Mutating a minibinder against an alpha/beta hydrolase

The target is an alpha/beta hydrolase from Lactobacillaceae, possibly just one domain of it.

Target sequence: MTKKAYLIHGTSTKDDDWFPWLEKAAAPEIKVDRLDLPNPFDPDQQQWNQAVDAQIPVEDGITIIAHSLGCVTALCYVERHQIKGVKLILVGAFVDNLPAYPE

Starting binder sequence: MIKIRIVFFKDGEYYAVEEIYDGDKLIEKELKKYTLKELFALAFDLPPDYENGDKYAELIEKEGLLNFIIIEID

Predicted starting complex, target first:
Amino acid sequence: MTKKAYLIHGTSTKDDDWFPWLEKAAAPEIKVDRLDLPNPFDPDQQQWNQAVDAQIPVEDGITIIAHSLGCVTALCYVERHQIKGVKLILVGAFVDNLPAYPE
Amino acid sequence: MIKIRIVFFKDGEYYAVEEIYDGDKLIEKELKKYTLKELFALAFDLPPDYENGDKYAELIEKEGLLNFIIIEID
């Protein structure tokens, strides 16, 4: 069974950094769907929240991969929808500023 | 419950501080050593003997992904 993951970029694009490489390397075992967030070099939190709501299905047991500023968006998404059985992979997050989820 | 793995690279090895929370209360904390193959399997819920694990570990190391956090929410 193919695993599905959703990737939230940081202050870059979905085609930058290691994002396309991860999608290619993880296939076919894991289908990584790279999200496309608006104004990535001048991001707006509300716009990013709306974009992830549109691009990630609200389902239990999904995997979300996030980079840098995208980590904040991913955490807000999970809290906002109260998803169960979710796995978050946070790369480049500020550990000292992350609460024990959800706080 | 929330399980958090804070992964870091030190002296050529990967480690994780694994924490389990009941709400805001830390109930378990352990330092554990991992290979990249094991970490990739944990991150993506793959079986321990999954195919191409060594390939993925090599590629992740080449891209320099040395620090990350895995959070599991029940």
């Amino acid at each position: 069974m193919t695993k599905k993951a959703y990737l939230i970029h940081g202050t870059s694009t979905k085609d930058d950094d290691w994002f396309p490489w991860l999608e290619k390397a993880a296939a076919p075992e894991i289908k990584v769907d790279r999200l496309d967030l608006p104004n990535p070099f001048d991001p707006d939190q509300q716009q990013w929240n709306q974009a992830v709501d549109a691009q990630i299905p609200v389902e239990d047991g999904i995997t979300i991969i996030a980079h840098s500023l995208g980590c904040v968006t991913a955490l807000c998404y999970v809290e906002r929808h109260q998803i169960k059985g979710v796995k978050l992979i946070l790369v480049g997050a500020f550990v000292d500023n992350l609460p024990a989820y959800p706080e | 419950m929330i399980k958090i793995r804070i992964v870091f690279f030190k002296d050529g090895e990967y480690y994780a501080v694994e924490e389990i929370y009941d709400g805001d209360k830390l109930i378990e904390k352990e330092l554990k050593k991992y290979t990249l193959k094991e970490l990739f399997a944990l991150a993506f819920d793959l079986p321990p003997d999954y195919e191409n694990g060594d390939k993925y570990a090599e590629l992740i190391e080449k891209e320099g992904l040395l620090n990350f956090i895995i959070i599991e929410i029940d």

Every structure and binding effect described here is a computed prediction, and none has been measured.

Q: What consequence do the binder mutations A to G at position 43 and E to N at position 63 have for binding?

A: Predicted binding becomes much weaker than the starting design's, with no reliable pose. A43, in the binder's first helix, rests against target I89 and makes a backbone hydrogen bond to target K87, while E63, in the second helix, only grazes target W18. Glycine removes the packing methyl group and tends to loosen helices, making it the likelier cause. The starting design remains the current lead.

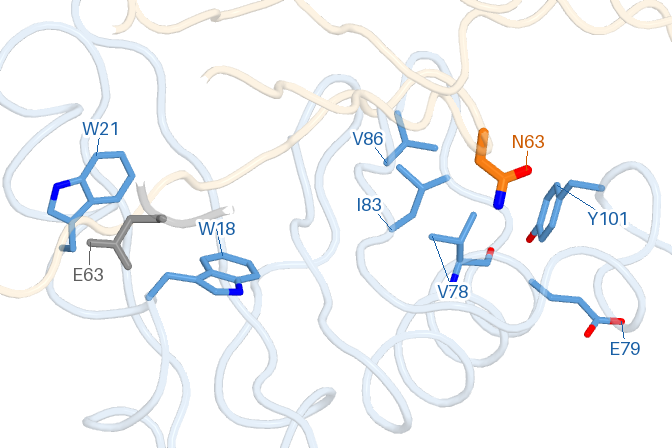
E to N at position 63, laid onto the earlier design's pose near target W18 and W21, with the old side chain gray, the new one orange and target residues blue. Only one of the repeated predictions is pictured each time, with dashes for its possible hydrogen bonds; the description keeps to bonds found in a majority of the models.

Q: How would you characterise the effect of E to R at position 63, I to L at 69 and D to E at 74?

A: Unfavourable: predicted binding suffers. R63 reaches target W18, W21 and the backbone of D17. L69, in the binder's fourth strand, keeps the backbone pairing with target L90 and adds contact with target F94, while position 74 stays peripheral. These apparent gains leave the decline unexplained.

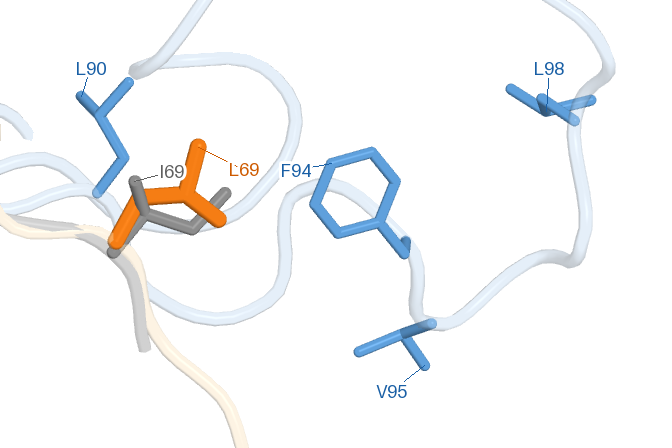
I to L at position 69, with target L90, F94, V95 and L98.

Q: What verdict would you give D to R at position 24, F to L at 44 and I to V at 73?

A: Neutral; predicted binding is about flat, so the current lead stays. F44, in the first helix, lies against target I30, I65 and I89. Leucine keeps only I30, but its hydrophobic character apparently suffices. V73 preserves the backbone bonds to target G85 and V86, and loop position 24 loses only a faint touch on target E103.

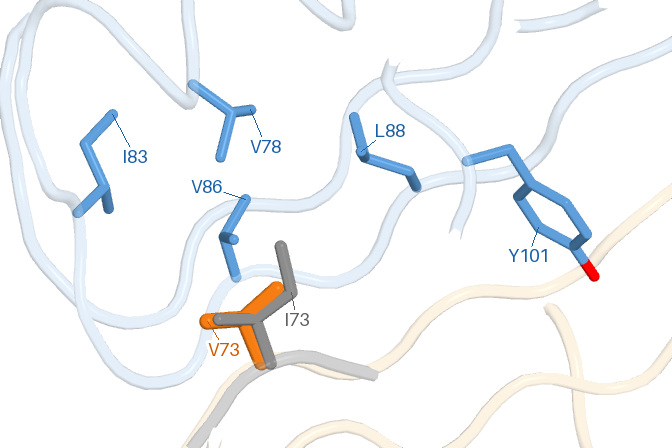
I to V at position 73, with target V78, I83, V86 and L88.

Q: What follows from A to D at position 43, F to M at 44 and E to Q at 51?

A: Binding is predicted to weaken. Both helix positions lose target I89, although D43 keeps the backbone bond to target K87 and M44 still meets target I30 and I65. Loop position 51 makes no lasting contact in either form. Placing a carboxylate beside a hydrophobic strand residue is plausibly the main cost.

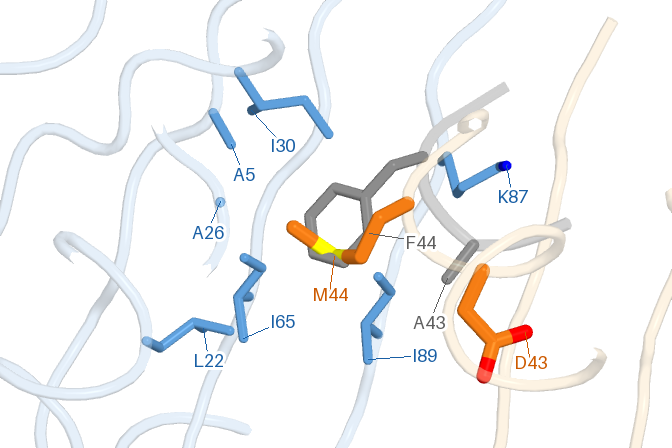
F to M at position 44 and A to D at 43, with target I30, I65, K87 and I89.

Q: Characterise the effect of L to Y at position 42, I to F at 69 and I to D at 71.

A: Very unfavourable: predicted binding falls sharply, and no dependable pose emerges. In the current lead, the backbone of L42 bonds to target K87, while I69 and I71 pair with target L90 and L88, joining the two proteins strand to strand. Aspartate suits strands poorly and would put a charge against target L88, though the larger rings may also contribute.

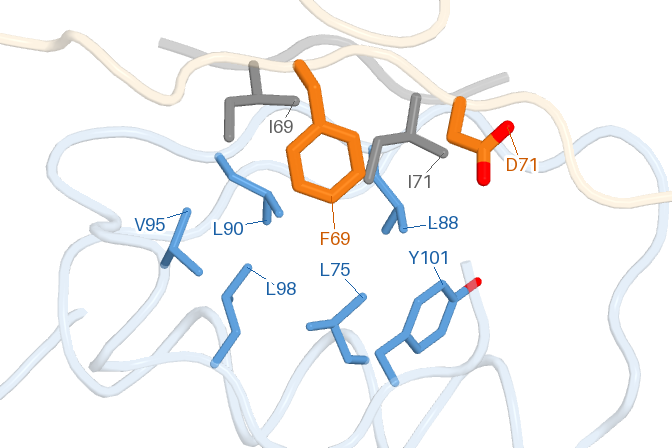
I to F at position 69 and I to D at 71, with target L75, L88 and L90.

Q: What is the verdict on Y to F at position 21, A to V at 43 and F to E at 68?

A: Strongly unfavourable; predicted binding drops far, and the binder's placement becomes uncertain. Y21, in the second strand, has no steady target contact. F68 covers target V91, a hydrophobic role that glutamate fills badly, and branched valine may crowd the spot where A43 meets target I89.

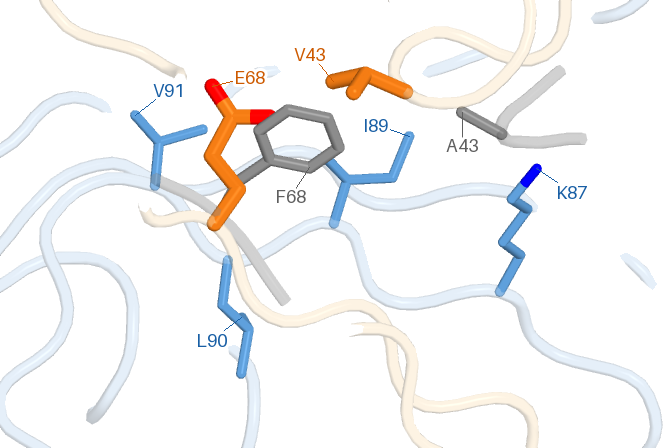
F to E at position 68 and A to V at 43, with target K87, I89 and V91.

Q: What consequence do D to H at position 45, L to Q at 59 and I to L at 71 have?

A: Predicted binding becomes far weaker, without a trustworthy pose. The mutations remove the charge that pairs loop residue D45 with target K87, make the second helix more polar where L59 meets target W21, and reshape the side chain against target L88. Their shares cannot be separated.

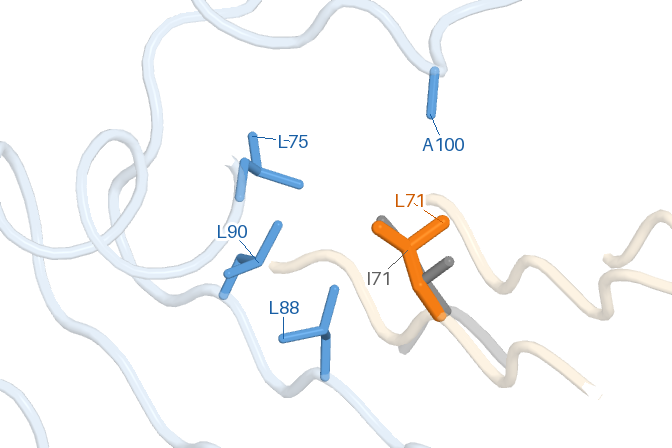
I to L at position 71, with target L75, L88 and L90.

Q: How would you describe the effect of I to V at position 2, F to Y at 44 and L to R at 65?

A: Unfavourable: modelled binding declines. Y44 keeps target I65 and I89 but loses I30. Loop residue L65 sits against target W18, whereas arginine leaves it and merely brushes target V91. V2 gives up a marginal contact with target P102. Added polarity at two hydrophobic contacts is a plausible explanation.

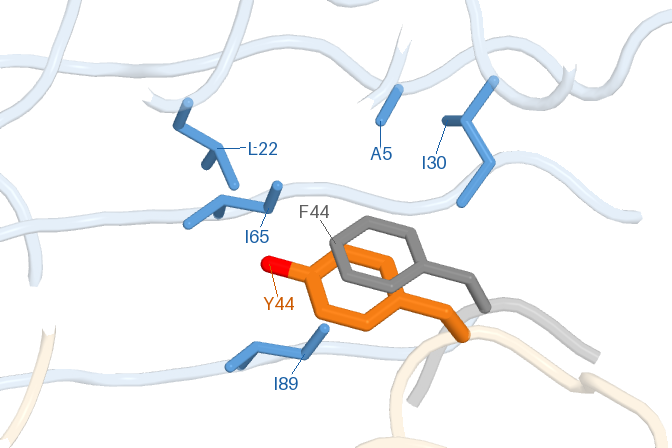
F to Y at position 44, with target I30, I65 and I89.

Q: What verdict goes to F to Y at position 44, N to S at 67 and I to A at 69?

A: Unfavourable; predicted binding goes down. Y44 here retains target I30, I65 and I89, S67 stays on the fringe near target V91 and G92, and A69 still pairs with target L90. The contacts do not explain the loss, though a buried hydroxyl or alanine's weaker preference for strands might.

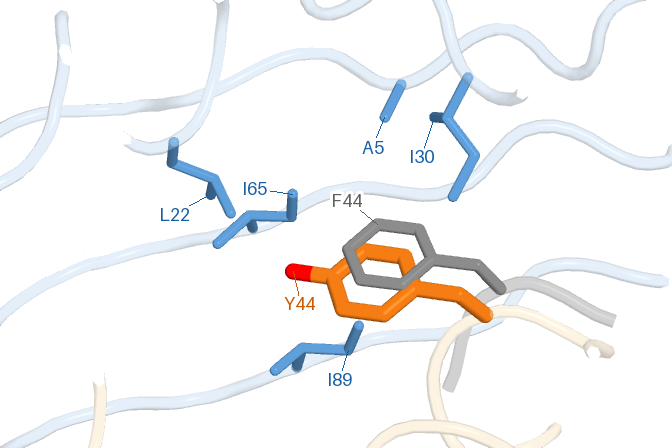
F to Y at position 44, with target A5, L22, I30, I65 and I89.

Q: What do Y to F at position 50 and E to N at 63 do to binding?

A: Very little; predicted binding is about unchanged, and the starting design remains the current lead. Loop position 50 has no steady target contact with either ring, while N63 settles against target W21. Tolerance of N63 here points to G43 as the problem in the first variant.

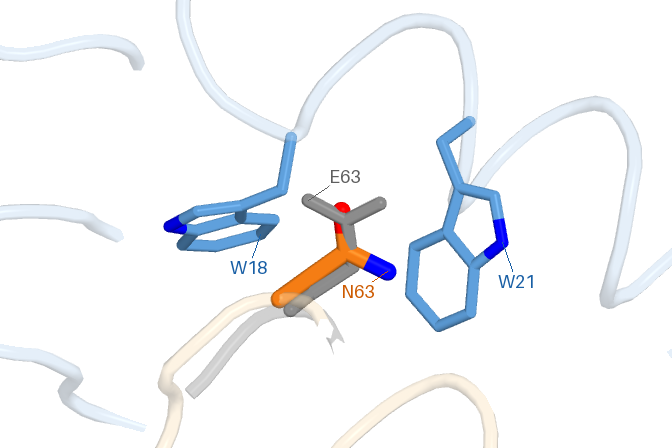
E to N at position 63, with target W18 and W21.

Q: Characterise the effect of Y to F at position 50, E to K at 51 and Y to M at 56.

A: Favourable: predicted binding improves, and this variant becomes the current lead. Y56, in the second helix, lies on target A25 and hydrogen bonds to its backbone. Flexible methionine gives up that bond but spreads over target A25, A26 and I30. Previously idle positions 50 and 51 now engage target E29, F50 by packing and K51 through a backbone hydrogen bond.

Nearby, F44 adds target A5 and T63, the backbone bond from A43 moves from target K87 to T63, and D45 loses its salt bridge with target K87. Since F50 did little before, better hydrophobic fit at 56 or the charge reversal near target E29 probably matters more, but neither is isolated.

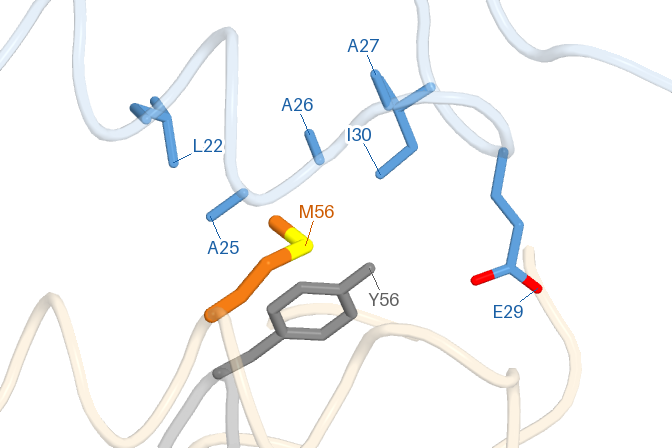
Y to M at position 56, with target L22, A25, A26 and I30.

Q: What verdict would you give I to F at position 60 and E to N at 63?

A: Favourable; predicted binding goes up, and both mutations join the current lead. I60, in the second helix, hardly reaches target L22, while the larger phenylalanine meets target V91. N63 keeps the contact that E63 now has with target W18 but loses W21. Binder M56 also gains target L22, and N52 gains target A26. N63 made little difference earlier, so extra hydrophobic packing by F60 is the likelier source.

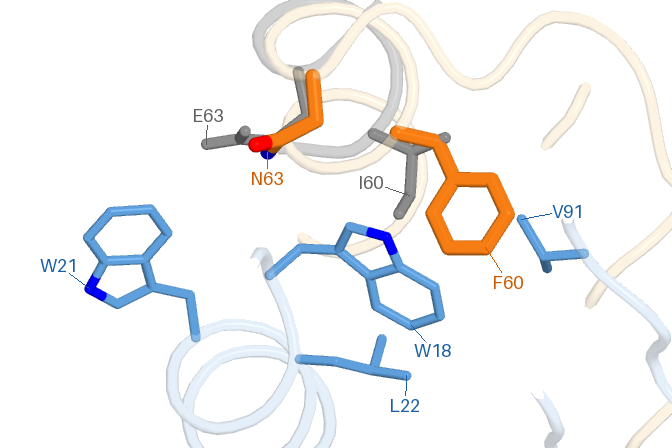
E to N at position 63 and I to F at 60, with target W18, W21, L22 and V91.

Q: What is the consequence of I to A at position 4, A to E at 43 and I to A at 71?

A: Predicted binding becomes weaker than the current lead's. E43 trades the bond to target T63 for contacts with target K87 and L88, while F44 loses target I65 and D45 loses its hold on target K3. This suggests that the longer side chain displaces the helix. A71 still pairs with target L88 but offers less hydrophobic bulk. Position 4, in the first strand, has no steady target contact, so any effect there is probably on folding.

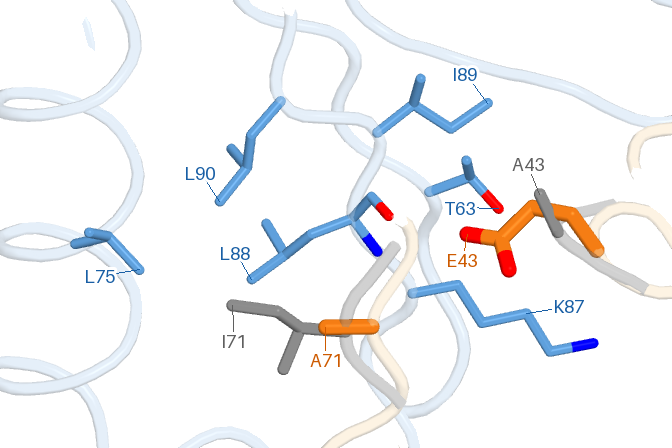
A to E at position 43 and I to A at 71, with target T63, K87, L88 and I89.

Q: How would you characterise L to W at position 46 together with I to M at 69?

A: Very unfavourable: predicted binding suffers greatly. Loop residue L46 fits against target K3 and I30, whereas tryptophan exchanges K3 for A26. A43 loses its bond to target T63, F44 loses target A5, and D45 bridges to target K87 again. The bulky ring may push this segment out of place, although M69, which keeps its pairing with target L90, could share the blame.

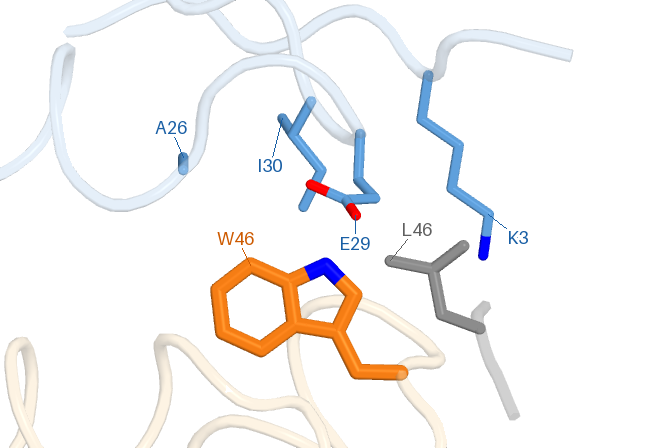
L to W at position 46, with target K3, A26, E29 and I30.

Q: What is the verdict on D to S at position 24 and N to T at 52?

A: Neutral; predicted binding is roughly flat, and the current lead is kept. N52, at the start of the second helix, hydrogen bonds to target E29 and the backbones of A26 and A27. Threonine, also small and polar, preserves all but the A27 bond, which apparently is enough. S24 loses only a glancing contact with target P102.

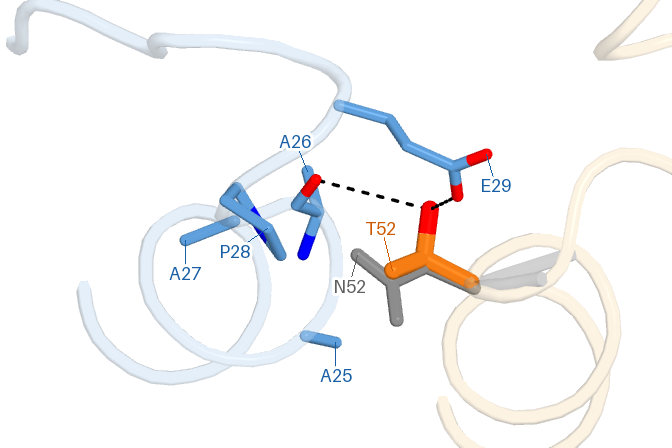
N to T at position 52, with target A26, A27 and E29.

Q: What follows from F to Y at position 9, D to N at 24 and A to G at 43?

A: Predicted binding becomes much weaker, and no convincing pose remains. F9, in the first strand, makes no steady target contact, and position 24 has tolerated other substitutions. Suspicion again falls on glycine, which could unsettle the helix where A43 meets target T63 and I89, though an internal effect of Y9 is possible.

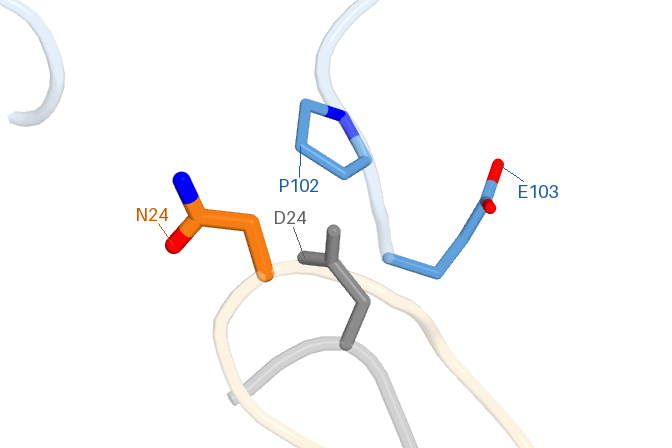
D to N at position 24, laid onto the earlier design's pose near target P102 and E103.

Q: Characterise the effect of L to R at position 42, F to R at 44 and L to E at 46.

A: Strongly unfavourable: predicted binding drops steeply, leaving no reliable pose. L42 only skims target K87, but F44 nestles among target A5, I30, T63, I65 and I89, and L46 helps cover target I30. Charged side chains would probably be costly to bury in this largely hydrophobic patch.

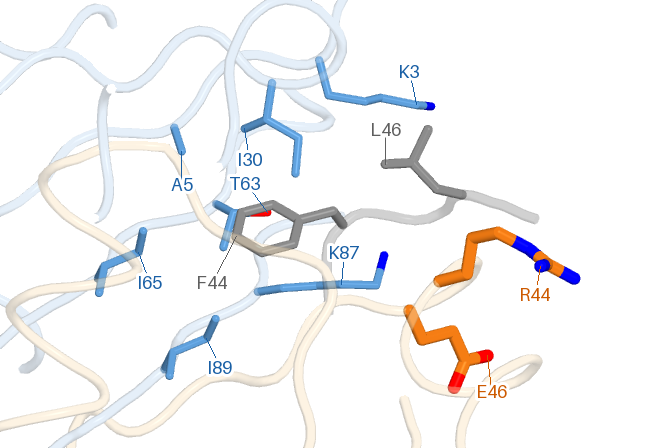
F to R at position 44 and L to E at 46, laid onto the earlier design's pose near target K3, I30, I65 and I89.

Q: What verdict would you give I to N at position 4, F to N at 44 and I to F at 70?

A: Very unfavourable; predicted binding goes far down, and the pose is uncertain. Asparagine is small and polar for the patch that F44 fills around target I65 and I89. I4 has no steady target contact and I70 scarcely meets target L88, so those mutations may instead disturb the binder's own sheet.

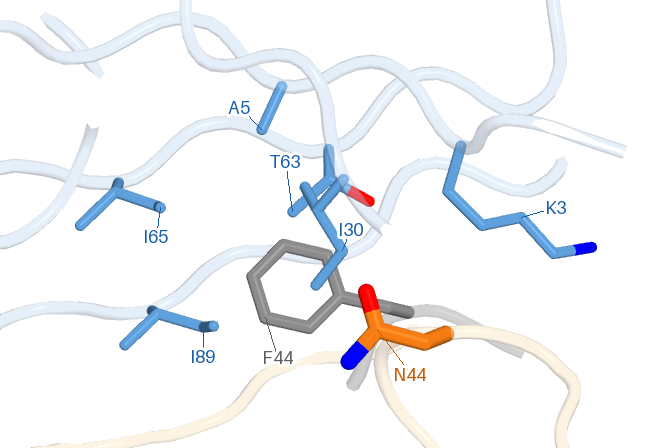
F to N at position 44, with target A5, I30, T63, I65 and I89.

The best design overall is the current lead, which carries F50, K51, M56, F60 and N63. It is predicted to bind far better than the starting design, with a confidently modelled interface.

Final binder sequence: MIKIRIVFFKDGEYYAVEEIYDGDKLIEKELKKYTLKELFALAFDLPPDFKNGDKMAELFEKNGLLNFIIIEID

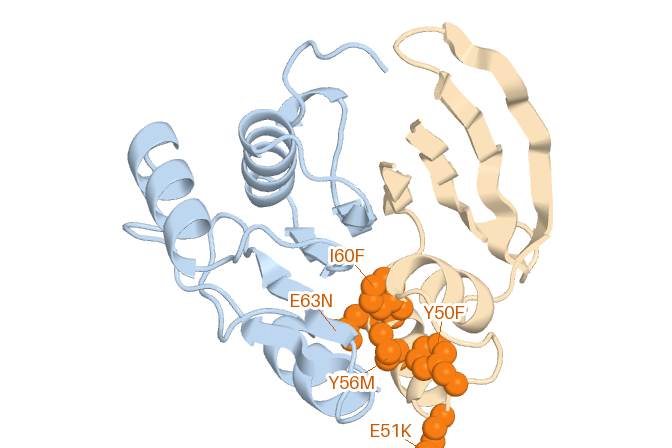
The whole final complex, with the target pale blue, the binder pale orange and side chains that differ from the start as orange spheres.

Q: What does this target want from a binder?

A: The predictions favour a paired strand with hydrophobic packing beside it. Binder positions 69, 71 and 73 make backbone bonds to target L90, L88, V86 and G85, and do best with branched side chains: isoleucine throughout, with valine tolerated at 73. The first helix and following loop favour alanine at 43, phenylalanine at 44 and leucine at 46, covering the patch around target I30, I65 and I89, while D45 pairs with target K3.

Hydrophobic M56, L59, F60, L65 and F68 cover target W18, W21, L22, A25, A26 and V91, with N63 alongside. Near target E29, the favoured combination is F50, K51 and a small hydrogen-bonding residue at 52.

The predictions argue against glycine or larger residues at 43, polar or charged groups at 44 and the other hydrophobic contacts, tryptophan at 46, and replacing the isoleucines at 69 and 71. Because every variant combines mutations, these preferences for individual positions remain inferences.